# Design review of an antibody Fv against a MoaF-like domain

The site on this MoaF-like domain-containing protein from Hyphomicrobiales posed a mixed chemical problem. Its strands and loops presented backbone groups, acidic side chains and hydrophobic surface close together, and burying any polar group there without a partner would carry a cost.

Target sequence: MTKHCLPVGLEIDVSYPNFHVSLSLLSASLLQFEIKEGPFARTEIVVIEVLPLGNGVFIMSWREKDGATVTNVQDYDRGLVYSFATLPMDSSCE

Starting Fv: VH: EVQLVESGGGLVQPGGSLRLSCAASGFSLSTRAIHWVRQAPGKGLEWVASIFATLGLISYADSVKGRFTISADTSKNTAYLQMNSLRAEDTAVYYCARQRKFYLSPGRNSISLDYWGQGTLVTVSS VL: DIQMTQSPSSLSASVGDRVTITCRASQSTYSYVAWYQQKPGKAPKLLIYSDTTLQSGVPSRFSGSRSGTDFTLTISSLQPEDFATYYCQQSGSYSPQLTFGQGTKVEIK

Structure prediction before any mutation:
């Protein structure tokens, strides 16, 4: 199976129920995201890992400055995204 | 300035072949999908095929599957439509068009064509 | 398989009129609608994408809306340059295949 990589310079809009995110692929490993409005508004550059799954589907994951981790399953064939985020580890012992 | 210029149209007999070219400028084919859309004389728009070459994504309309092949050469910033086993009903102006940047959302997509070439006429007639 | 049915297929109007064109999808979909304008002998031009968003350079007299499976393009005050054929377009819910309505011709009265 031919392995495909996301192209540098790719720009994507991602719409979630409560906020909108613009993504720009700056290099193979650097992503800039921008949230223009709301309580999460900011621009941040993150180091990403990308795993191609075939047929235009990619797993993209990164850690944000606040310690949050984000994993996106991005389906460019269907135009869909599935996102999973974990908050920074709590200092409480559980 | 974004431009798309189609070429390669002409008169061809039924069963014949033609290759159309779509030369892009003002953007890179590496970051955008390209679509072919045709319009028979006096008729509406019919989607034919799409390619996002860098991601290996290709789709065809049922009416052309097995006869048409879409391809792209990102180093030349050019997309192609190879048309084989041509039929009279393939007679149309063929447009290439650029897909707007992706809009990803849970359960919804937004695919639209923000820039179009001026088209190239393909006539399939004896 | 999604079909897009436009109505009316043609209409006659005067400069200054409010014009409304409707597209209906054959079933509920998860995709947004785009609208295109085409003048004779010219390529189509994107007017509206994502149901309601105007493409850059498109006059504000054009607007789009959605209600269920009904999609509407409105021209609030028709201008001489607006006499053209208009197409709606949708993609499949889980497919990049595009479907165009059959077109609505807007003619000078």
């Amino acid at each position: 199976m031919t392995k495909h990589c996301l192209p540098v310079g790719l720009e994507i809009d991602v719409s979630y129920p409560n906020f909108h995110v613009s993504l720009s692929l700056l290099s193979a490993s650097l992503l800039q995201f921008e949230i223009k409005e709301g309580p999460f508004a900011r621009t941040e550059i993150v180091v990403i890992e990308v795993l191609p799954l075939g047929n235009g589907v990619f797993i993209m994951s990164w850690r944000e400055k606040d310690g949050a981790t984000v994993t996106n399953v991005q389906d460019y064939d269907r135009g869909l995204v599935y996102s999973f985020a974990t908050l920074p580890m709590d200092s409480s012992c559980e | 300035e974004v431009q798309l210029v189609e070429s390669g149209g002409g008169l061809v007999q039924p069963g014949g072949s033609l290759r159309l070219s779509c030369a892009a400028s003002g953007f890179s084919l590496s970051t955008r999908a390209i679509h072919w859309v045709r319009q028979a004389p006096g008729k509406g728009l019919e989607w034919v095929a799409s390619i996002f070459a860098t991601l290996g994504l290709i789709s065809y309309a049922d009416s052309v599957k097995g006869r048409f092949t879409i391809s792209a050469d990102t180093s030349k910033n050019t997309a192609y439509l190879q048309m084989n086993s041509l039929r009279a009903e393939d007679t149309a102006v063929y447009y290439c068009a650029r897909q707007r940047k992706f809009y990803l959302s849970p359960g919804r997509n937004s695919i639209s064509l923000d820039y179009w070439g001026q088209g190239t006429l393909v006539t399939v007639s004896s | 398989d999604i079909q897009m049915t436009q109505s009316p297929s043609s209409l006659s109007a005067s400069v200054g009129d409010r014009v409304t064109i409707t597209c209906r999808a054959s079933q509920s979909t998860y995709s947004y609608v785009a609208w295109y304008q085409q003048k004779p002998g010219k390529a189509p031009k994107l007017l509206i994408y994502s149901d309601t968003t105007l493409q850059s350079g498109v006059p504000s007299r054009f607007s789009g809306s959605r209600s269920g499976t009904d999609f509407t393009l409105t021209i609030s005050s028709l201008q001489p340059e607006d006499f053209a054929t208009y197409y709606c377009q949708q993609s499949g819910s889980y497919s990049p295949q595009l479907t165009f309505g059959q077109g609505t011709k807007v003619e000078i009265k």

All structures and binding outcomes described here were computed, and none was measured in a laboratory. Numbering is sequential along each chain. Binder residues are marked HC (heavy chain) or LC (light chain), and unmarked residues belong to the target.

In the starting model, CDR-H3 hydrogen-bonded to the backbone of Asp13 and Ser15, and HC Lys101 formed a salt bridge with Asp13. CDR-H2 lay against Leu6, Phe58 and Tyr76, and CDR-H1 against Pro7, Gly9 and Leu10.

Round 1. With HC K101Y, HC S105V and LC Y94M, predicted engagement with the target faded. HC Tyr101 traded the Asp13 salt bridge for contact with Ile12 and Tyr76, and took over the backbone bond to Asp13 from HC Phe102. HC Val105, replacing a marginal serine, bonded to the Ser15 backbone and met Tyr16 and Ser83. LC position 94 still only grazed Arg78. The lost charge pair and shifted strand pairing plausibly outweighed the new packing, and the starting design was kept.

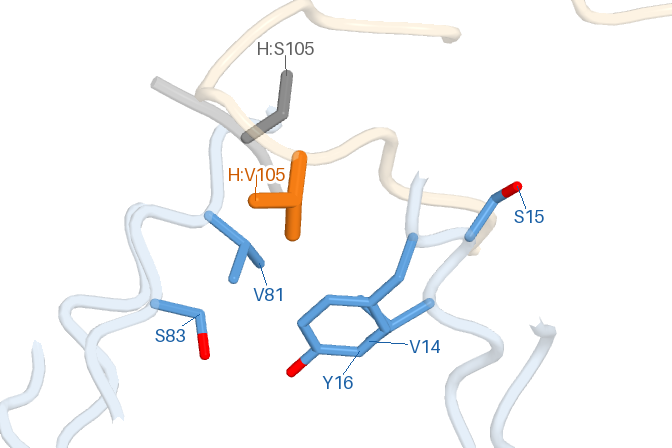
HC S105V near target Val14, Ser15, Tyr16, Val81 and Ser83, with the old binder laid onto the new pose, the old side chain gray, the new one orange and target residues blue. Throughout, dashed lines are the polar contacts of just the one model drawn; the text counts only contacts that most of the models share.

Round 2. Under HC T31S, R108H and N109E, interaction was predicted to be strongly disfavoured. No reliable pose emerged. Serine lacked the methyl group that HC Thr31 offered to Pro7, Gly9 and Leu10, while glutamate replaced an asparagine bonded to the Arg78 backbone. HC Arg108 had been peripheral. The causes could not be separated.

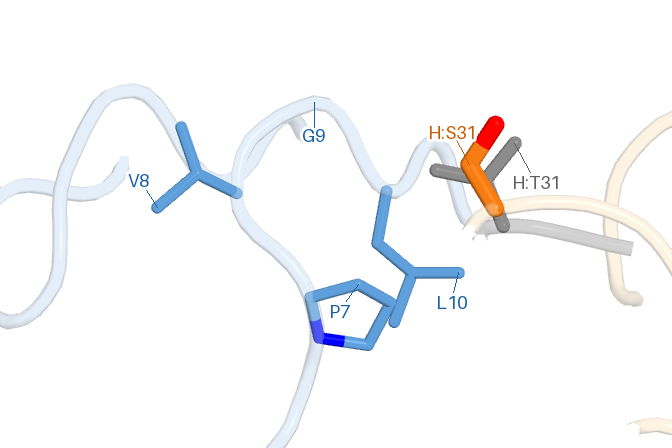
HC T31S beside target Pro7, Val8, Gly9 and Leu10.

Round 3. The computed binding outcome for HC R100L and K101G, against the starting design, was a loss. HC Leu100 gave up the arginine's faint contact with Asp13, and HC Gly101 could form no salt bridge and hardly reached Glu11. Removing positive charge beside these acids was the likely cost.

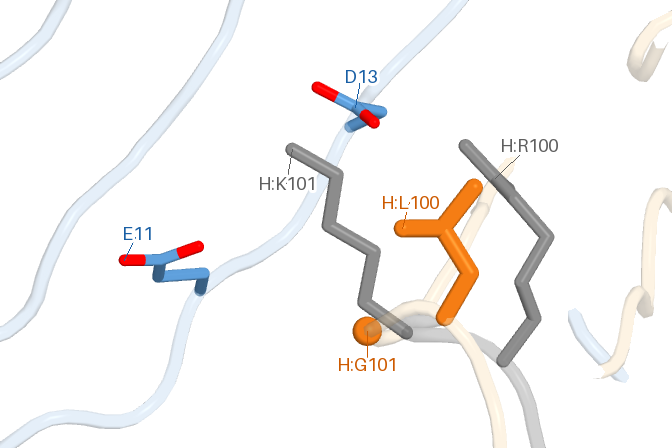
HC K101G and R100L with target Glu11 and Asp13.

Round 4. With HC L55T and LC P96N, modelled engagement fell sharply. The complex could not be placed with confidence. HC Leu55 had nestled against Leu6, Phe58 and Tyr76, a hydrophobic patch that a shorter, more polar threonine probably covered poorly. LC Pro96 had only brushed Asp77, although it may have shaped its loop.

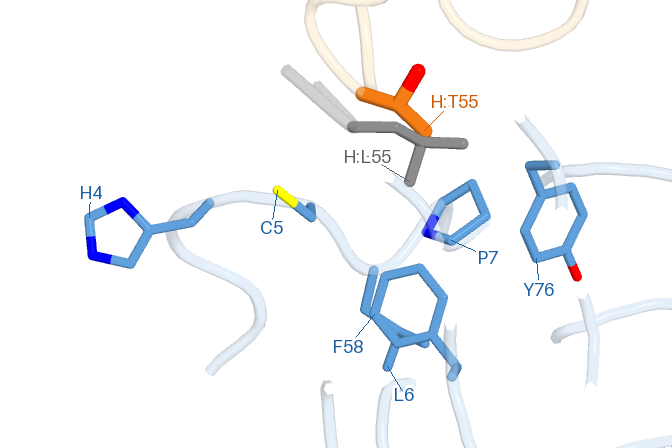
HC L55T among target His4, Cys5, Leu6, Pro7, Phe58 and Tyr76.

Round 5. Under HC T31V, Y103R and S105T, predicted interaction was favoured. HC Val31 kept the threonine's contacts with a wholly nonpolar side chain. HC Arg103 retained the Ser15 hydrogen bond and exchanged contact with His20 for Asp13, bringing positive charge near that acid. HC Thr105 gained backbone bonds to Gly79 and Val81, perhaps because β-branching suits an extended chain. No mutation could be credited alone, and all three were carried forward.

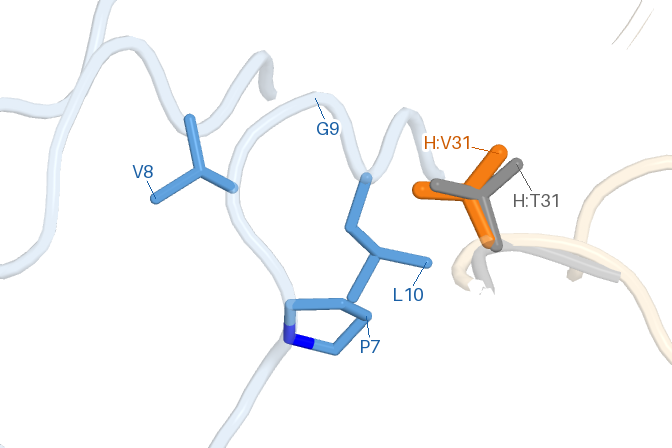
HC T31V beside target Pro7, Val8, Gly9 and Leu10.

Round 6. For HC V31D and K101M, the predicted outcome against the best design so far was a large loss. No dependable pose was found. Aspartate put charge where valine had met a nonpolar surface, and methionine could not replace the salt bridge to Asp13. Either could have been responsible.

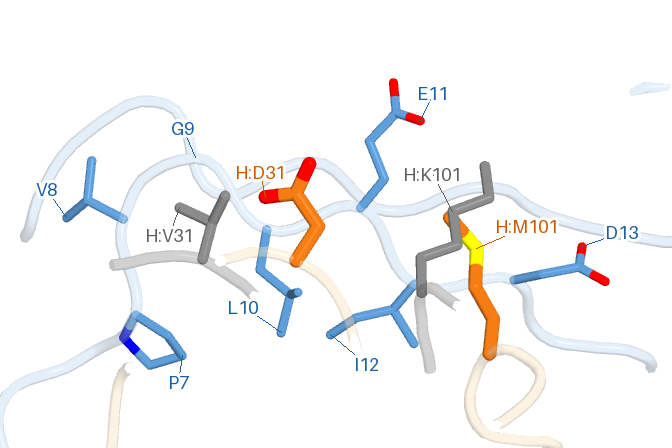
HC V31D and K101M along target Pro7 through Asp13.

Round 7. With HC L104R, HC N109D and LC Y94K, computed engagement dropped steeply. The binding geometry was left unresolved. HC Leu104 had sat against Gln74, Tyr76, Gly79 and Val81, probably a poor setting for a charge. LC Lys94 replaced a tyrosine resting on Arg78, risking repulsion, while HC Asn109 had by then been marginal.

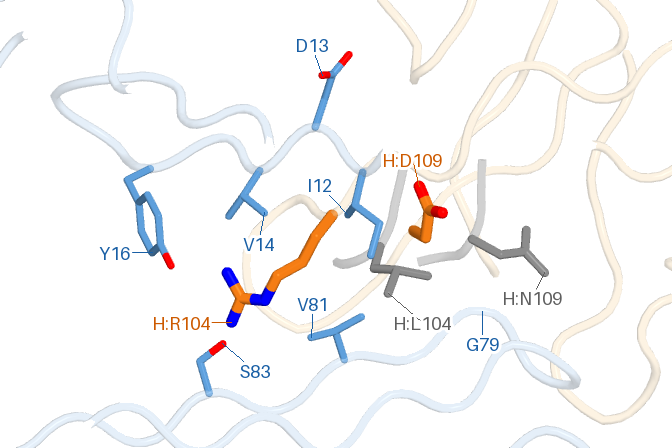
HC L104R and N109D with target Ile12, Asp13, Val14, Tyr16, Gly79, Val81 and Ser83.

Round 8. Under HC L55Y, L57A and L104V, modelled interaction was heavily disfavoured. No trustworthy pose remained. All three leucines had touched Tyr76, and HC Leu57 had also covered target Gly56 and Asp77. Enlarging one and shortening the others likely spoiled the fit around that ring.

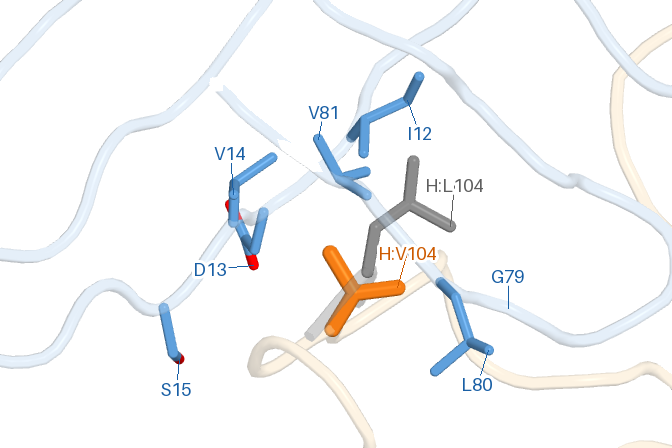
HC L104V with target Ile12 through Ser15 and Gly79 through Val81.

Round 9. The predicted outcome for LC Y30S and Q97S was a wash. Neither position held a lasting target contact before or after, which fitted the result. The mutations were not retained.

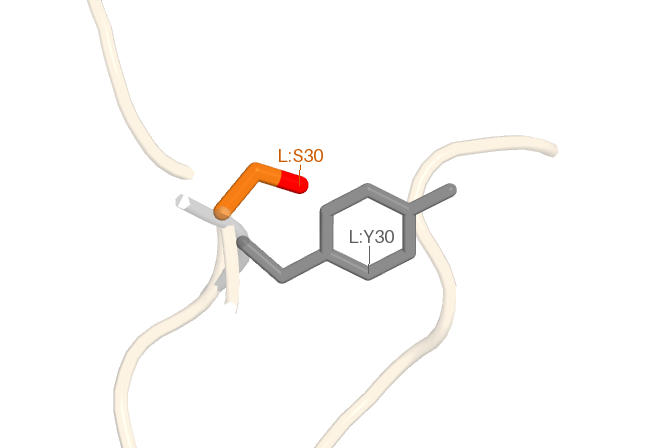
LC Y30S, with no target residue close enough to draw.

Round 10. With HC A33S, HC S110D and LC G92N, predicted engagement intensified. None of these positions made steady contact with the target, although HC Leu104 regained a contact with Ile12 that it had lost in round 5. An indirect effect on loop shape was possible, but the contacts did not establish a cause. All three were carried forward.

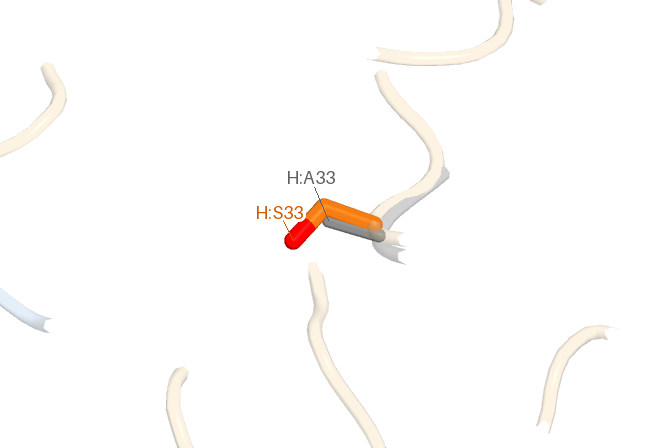
HC A33S, with no target residue within drawing range.

Round 11. Under HC R103Y, L104F and S112F, computed interaction was strongly disfavoured. HC Tyr103 lacked the arginine's bond to Ser15, and HC position 112 stayed off the target. HC Phe104 added Val14 and Leu80 but lost Gln74, and HC Thr105 lost its backbone bonds to Gly79 and Val81. The larger ring may have pushed the loop off that strand.

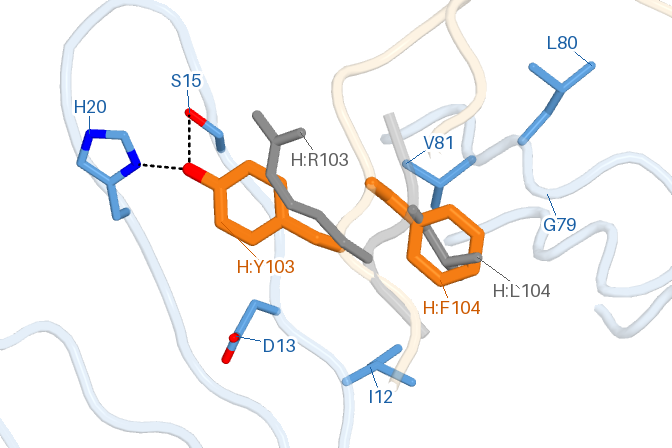
HC L104F and R103Y with target Ile12, Asp13, Ser15, His20, Gly79, Leu80 and Val81.

Round 12. For HC G56S and L104F, the modelled outcome against the best design so far was a large loss. HC position 56 only skimmed His4 either way. HC Phe104 repeated its earlier contacts, and the HC Thr105 backbone bonds vanished again. That recurrence with a different companion mutation pointed toward the phenylalanine.

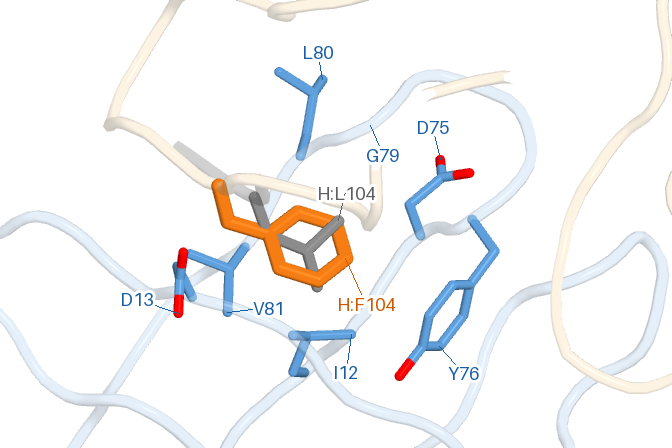
HC L104F with target Ile12, Asp13, Asp75, Tyr76, Gly79, Leu80 and Val81.

Round 13. With HC V31Y, R103L and L104I, predicted engagement faded markedly. HC Tyr31 added a hydrogen bond to the Val8 backbone, but HC Leu103 left Asp13 and Ser15 for Val14. HC Ile104 kept only glancing contacts, and backbone pairing disappeared at both HC 104 and HC 105. Since isoleucine matches leucine in size, shape may have mattered as well as bulk.

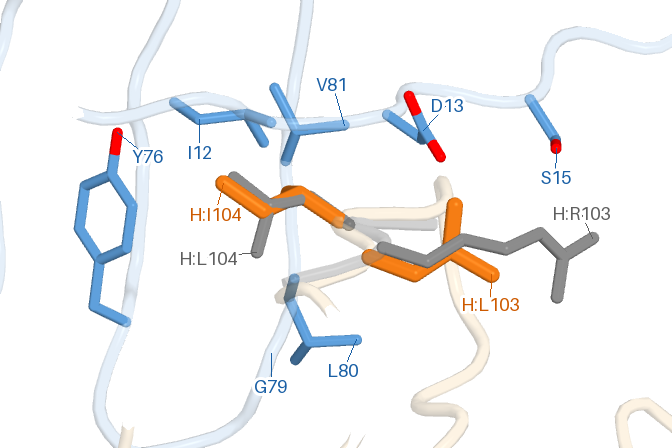
HC L104I and R103L with target Ile12, Asp13, Ser15, Tyr76, Gly79, Leu80 and Val81.

Round 14. Under HC G56L and R103S, interaction was predicted to be greatly disfavoured. HC Leu56 made firmer contact with His4, but HC Leu55 lost Leu6. HC Ser103 scarcely reached Asp13 and Ser15, and the hydrogen bond was gone. A new salt bridge from HC Arg100 to Asp13 apparently did not compensate.

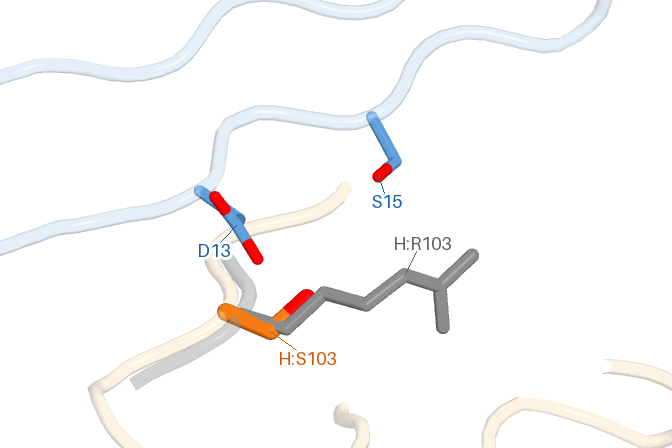
HC R103S with target Asp13 and Ser15.

Round 15. The computed outcome for HC T54Q, F102L and R103Y was a large loss. HC Gln54 stayed on Pro7 but lost the backbone hydrogen bond to His4. HC Leu102 kept Tyr76 and the Asp13 backbone bond while losing Ile12. HC Tyr103 lay against Asp13 and His20 without bonding to Ser15. These losses probably added up.

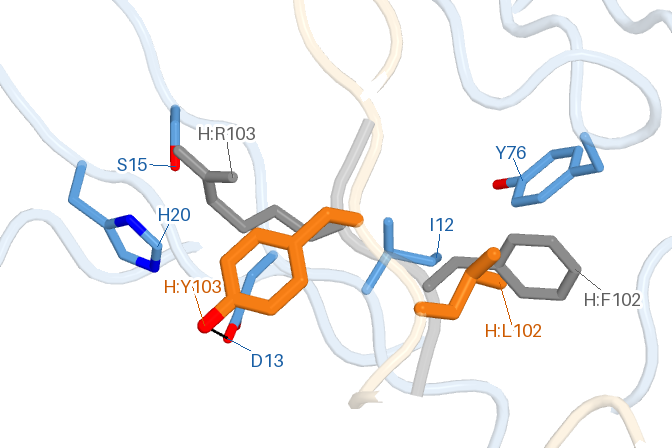
HC R103Y and F102L with target Ile12, Asp13, Ser15, His20 and Tyr76.

Round 16. With HC L55F, L104F and T105L, modelled engagement weakened greatly. HC Phe55 kept the leucine's partners and added Pro7 and a backbone bond to His4. HC Phe104 again reached Val14 and Leu80, while HC Leu105 touched Ser15 instead of pairing with Gly79 and Val81. Extra hydrophobic contact seemed a poor exchange for that pairing.

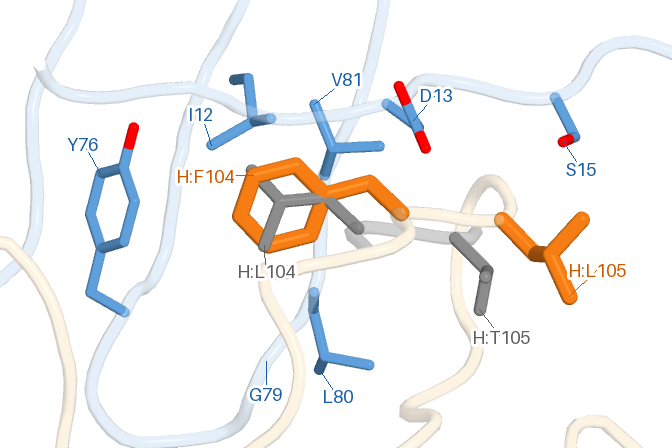
HC L104F and T105L with target Ile12, Asp13, Ser15, Tyr76, Gly79, Leu80 and Val81.

Round 17. Under HC K101R and G107R, predicted interaction was favoured. The lysine had formed a salt bridge only with Asp13, whereas HC Arg101 bridged Glu11 and Asp13 and hydrogen-bonded to the Ile12 backbone, as its broad guanidinium group allowed. HC position 107 still only brushed Leu80. K101R was therefore the likelier contributor, though it was not isolated, and both were carried forward.

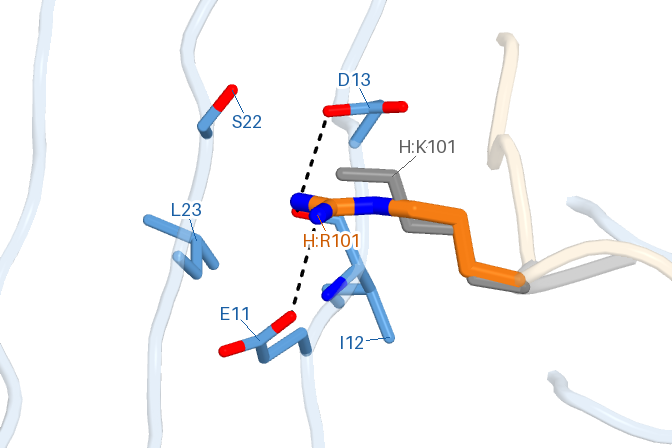
HC K101R with target Glu11, Ile12, Asp13, Ser22 and Leu23.

Round 18. For HC R103S, L104N and N109M, the predicted outcome against the best design so far was a large loss. HC Ser103 lost Ser15. HC Asn104 lost Ile12, Gln74, Tyr76, Gly79 and the Ser15 backbone bond, and HC Thr105 came unpaired. HC Met109 settled against Arg78, which seemed too little to offset a loosened loop.

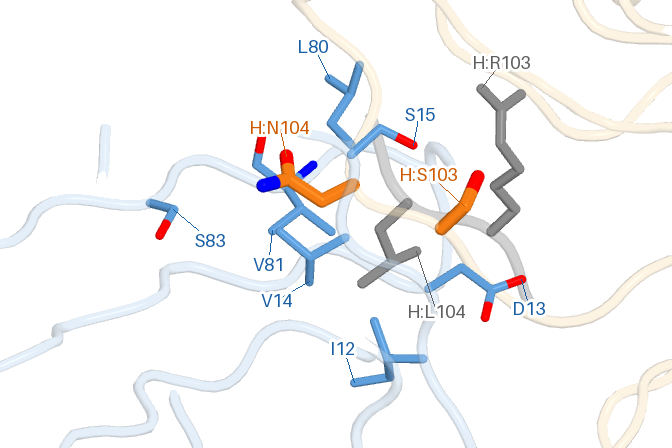
HC L104N and R103S with target Ile12 through Ser15, Leu80, Val81 and Ser83.

The best design overall came from round 17 and combined HC T31V, A33S, K101R, Y103R, S105T, G107R and S110D with LC G92N. It was predicted to bind far better than the start, with a confidently modelled interface.

Final Fv: VH: EVQLVESGGGLVQPGGSLRLSCAASGFSLSVRSIHWVRQAPGKGLEWVASIFATLGLISYADSVKGRFTISADTSKNTAYLQMNSLRAEDTAVYYCARQRRFRLTPRRNDISLDYWGQGTLVTVSS VL: DIQMTQSPSSLSASVGDRVTITCRASQSTYSYVAWYQQKPGKAPKLLIYSDTTLQSGVPSRFSGSRSGTDFTLTISSLQPEDFATYYCQQSNSYSPQLTFGQGTKVEIK

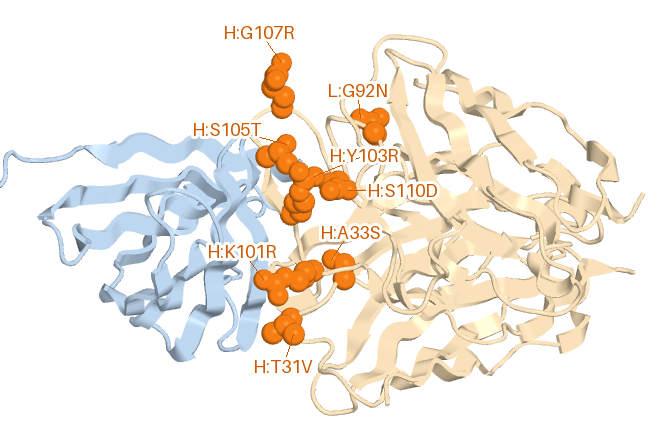
The final complex, with the target pale blue, the binder pale orange and side chains that differ from the start as orange spheres.

For this target, the predictions favoured a CDR-H3 paired with two strands, through the backbones of HC Phe102 and HC Leu104 to Asp13 and Ser15, and through HC Thr105 to Gly79 and Val81. They favoured arginine at HC 101 and HC 103, facing Glu11, Asp13 and Ser15. The preferred nonpolar contacts came from HC Val31 at Pro7, Gly9 and Leu10, and from HC Leu55, HC Leu57, HC Phe102 and HC Leu104 around Tyr76.

The predictions argued against removing the positive charge at HC 101, replacing HC Arg103, or putting serine or aspartate at HC 31. Every variant that replaced HC Leu55 or HC Leu104 fared much worse, whether the new residue was larger, smaller or more polar, although each also carried other mutations. Above all, the models favoured preserving the strand pairing over adding hydrophobic bulk.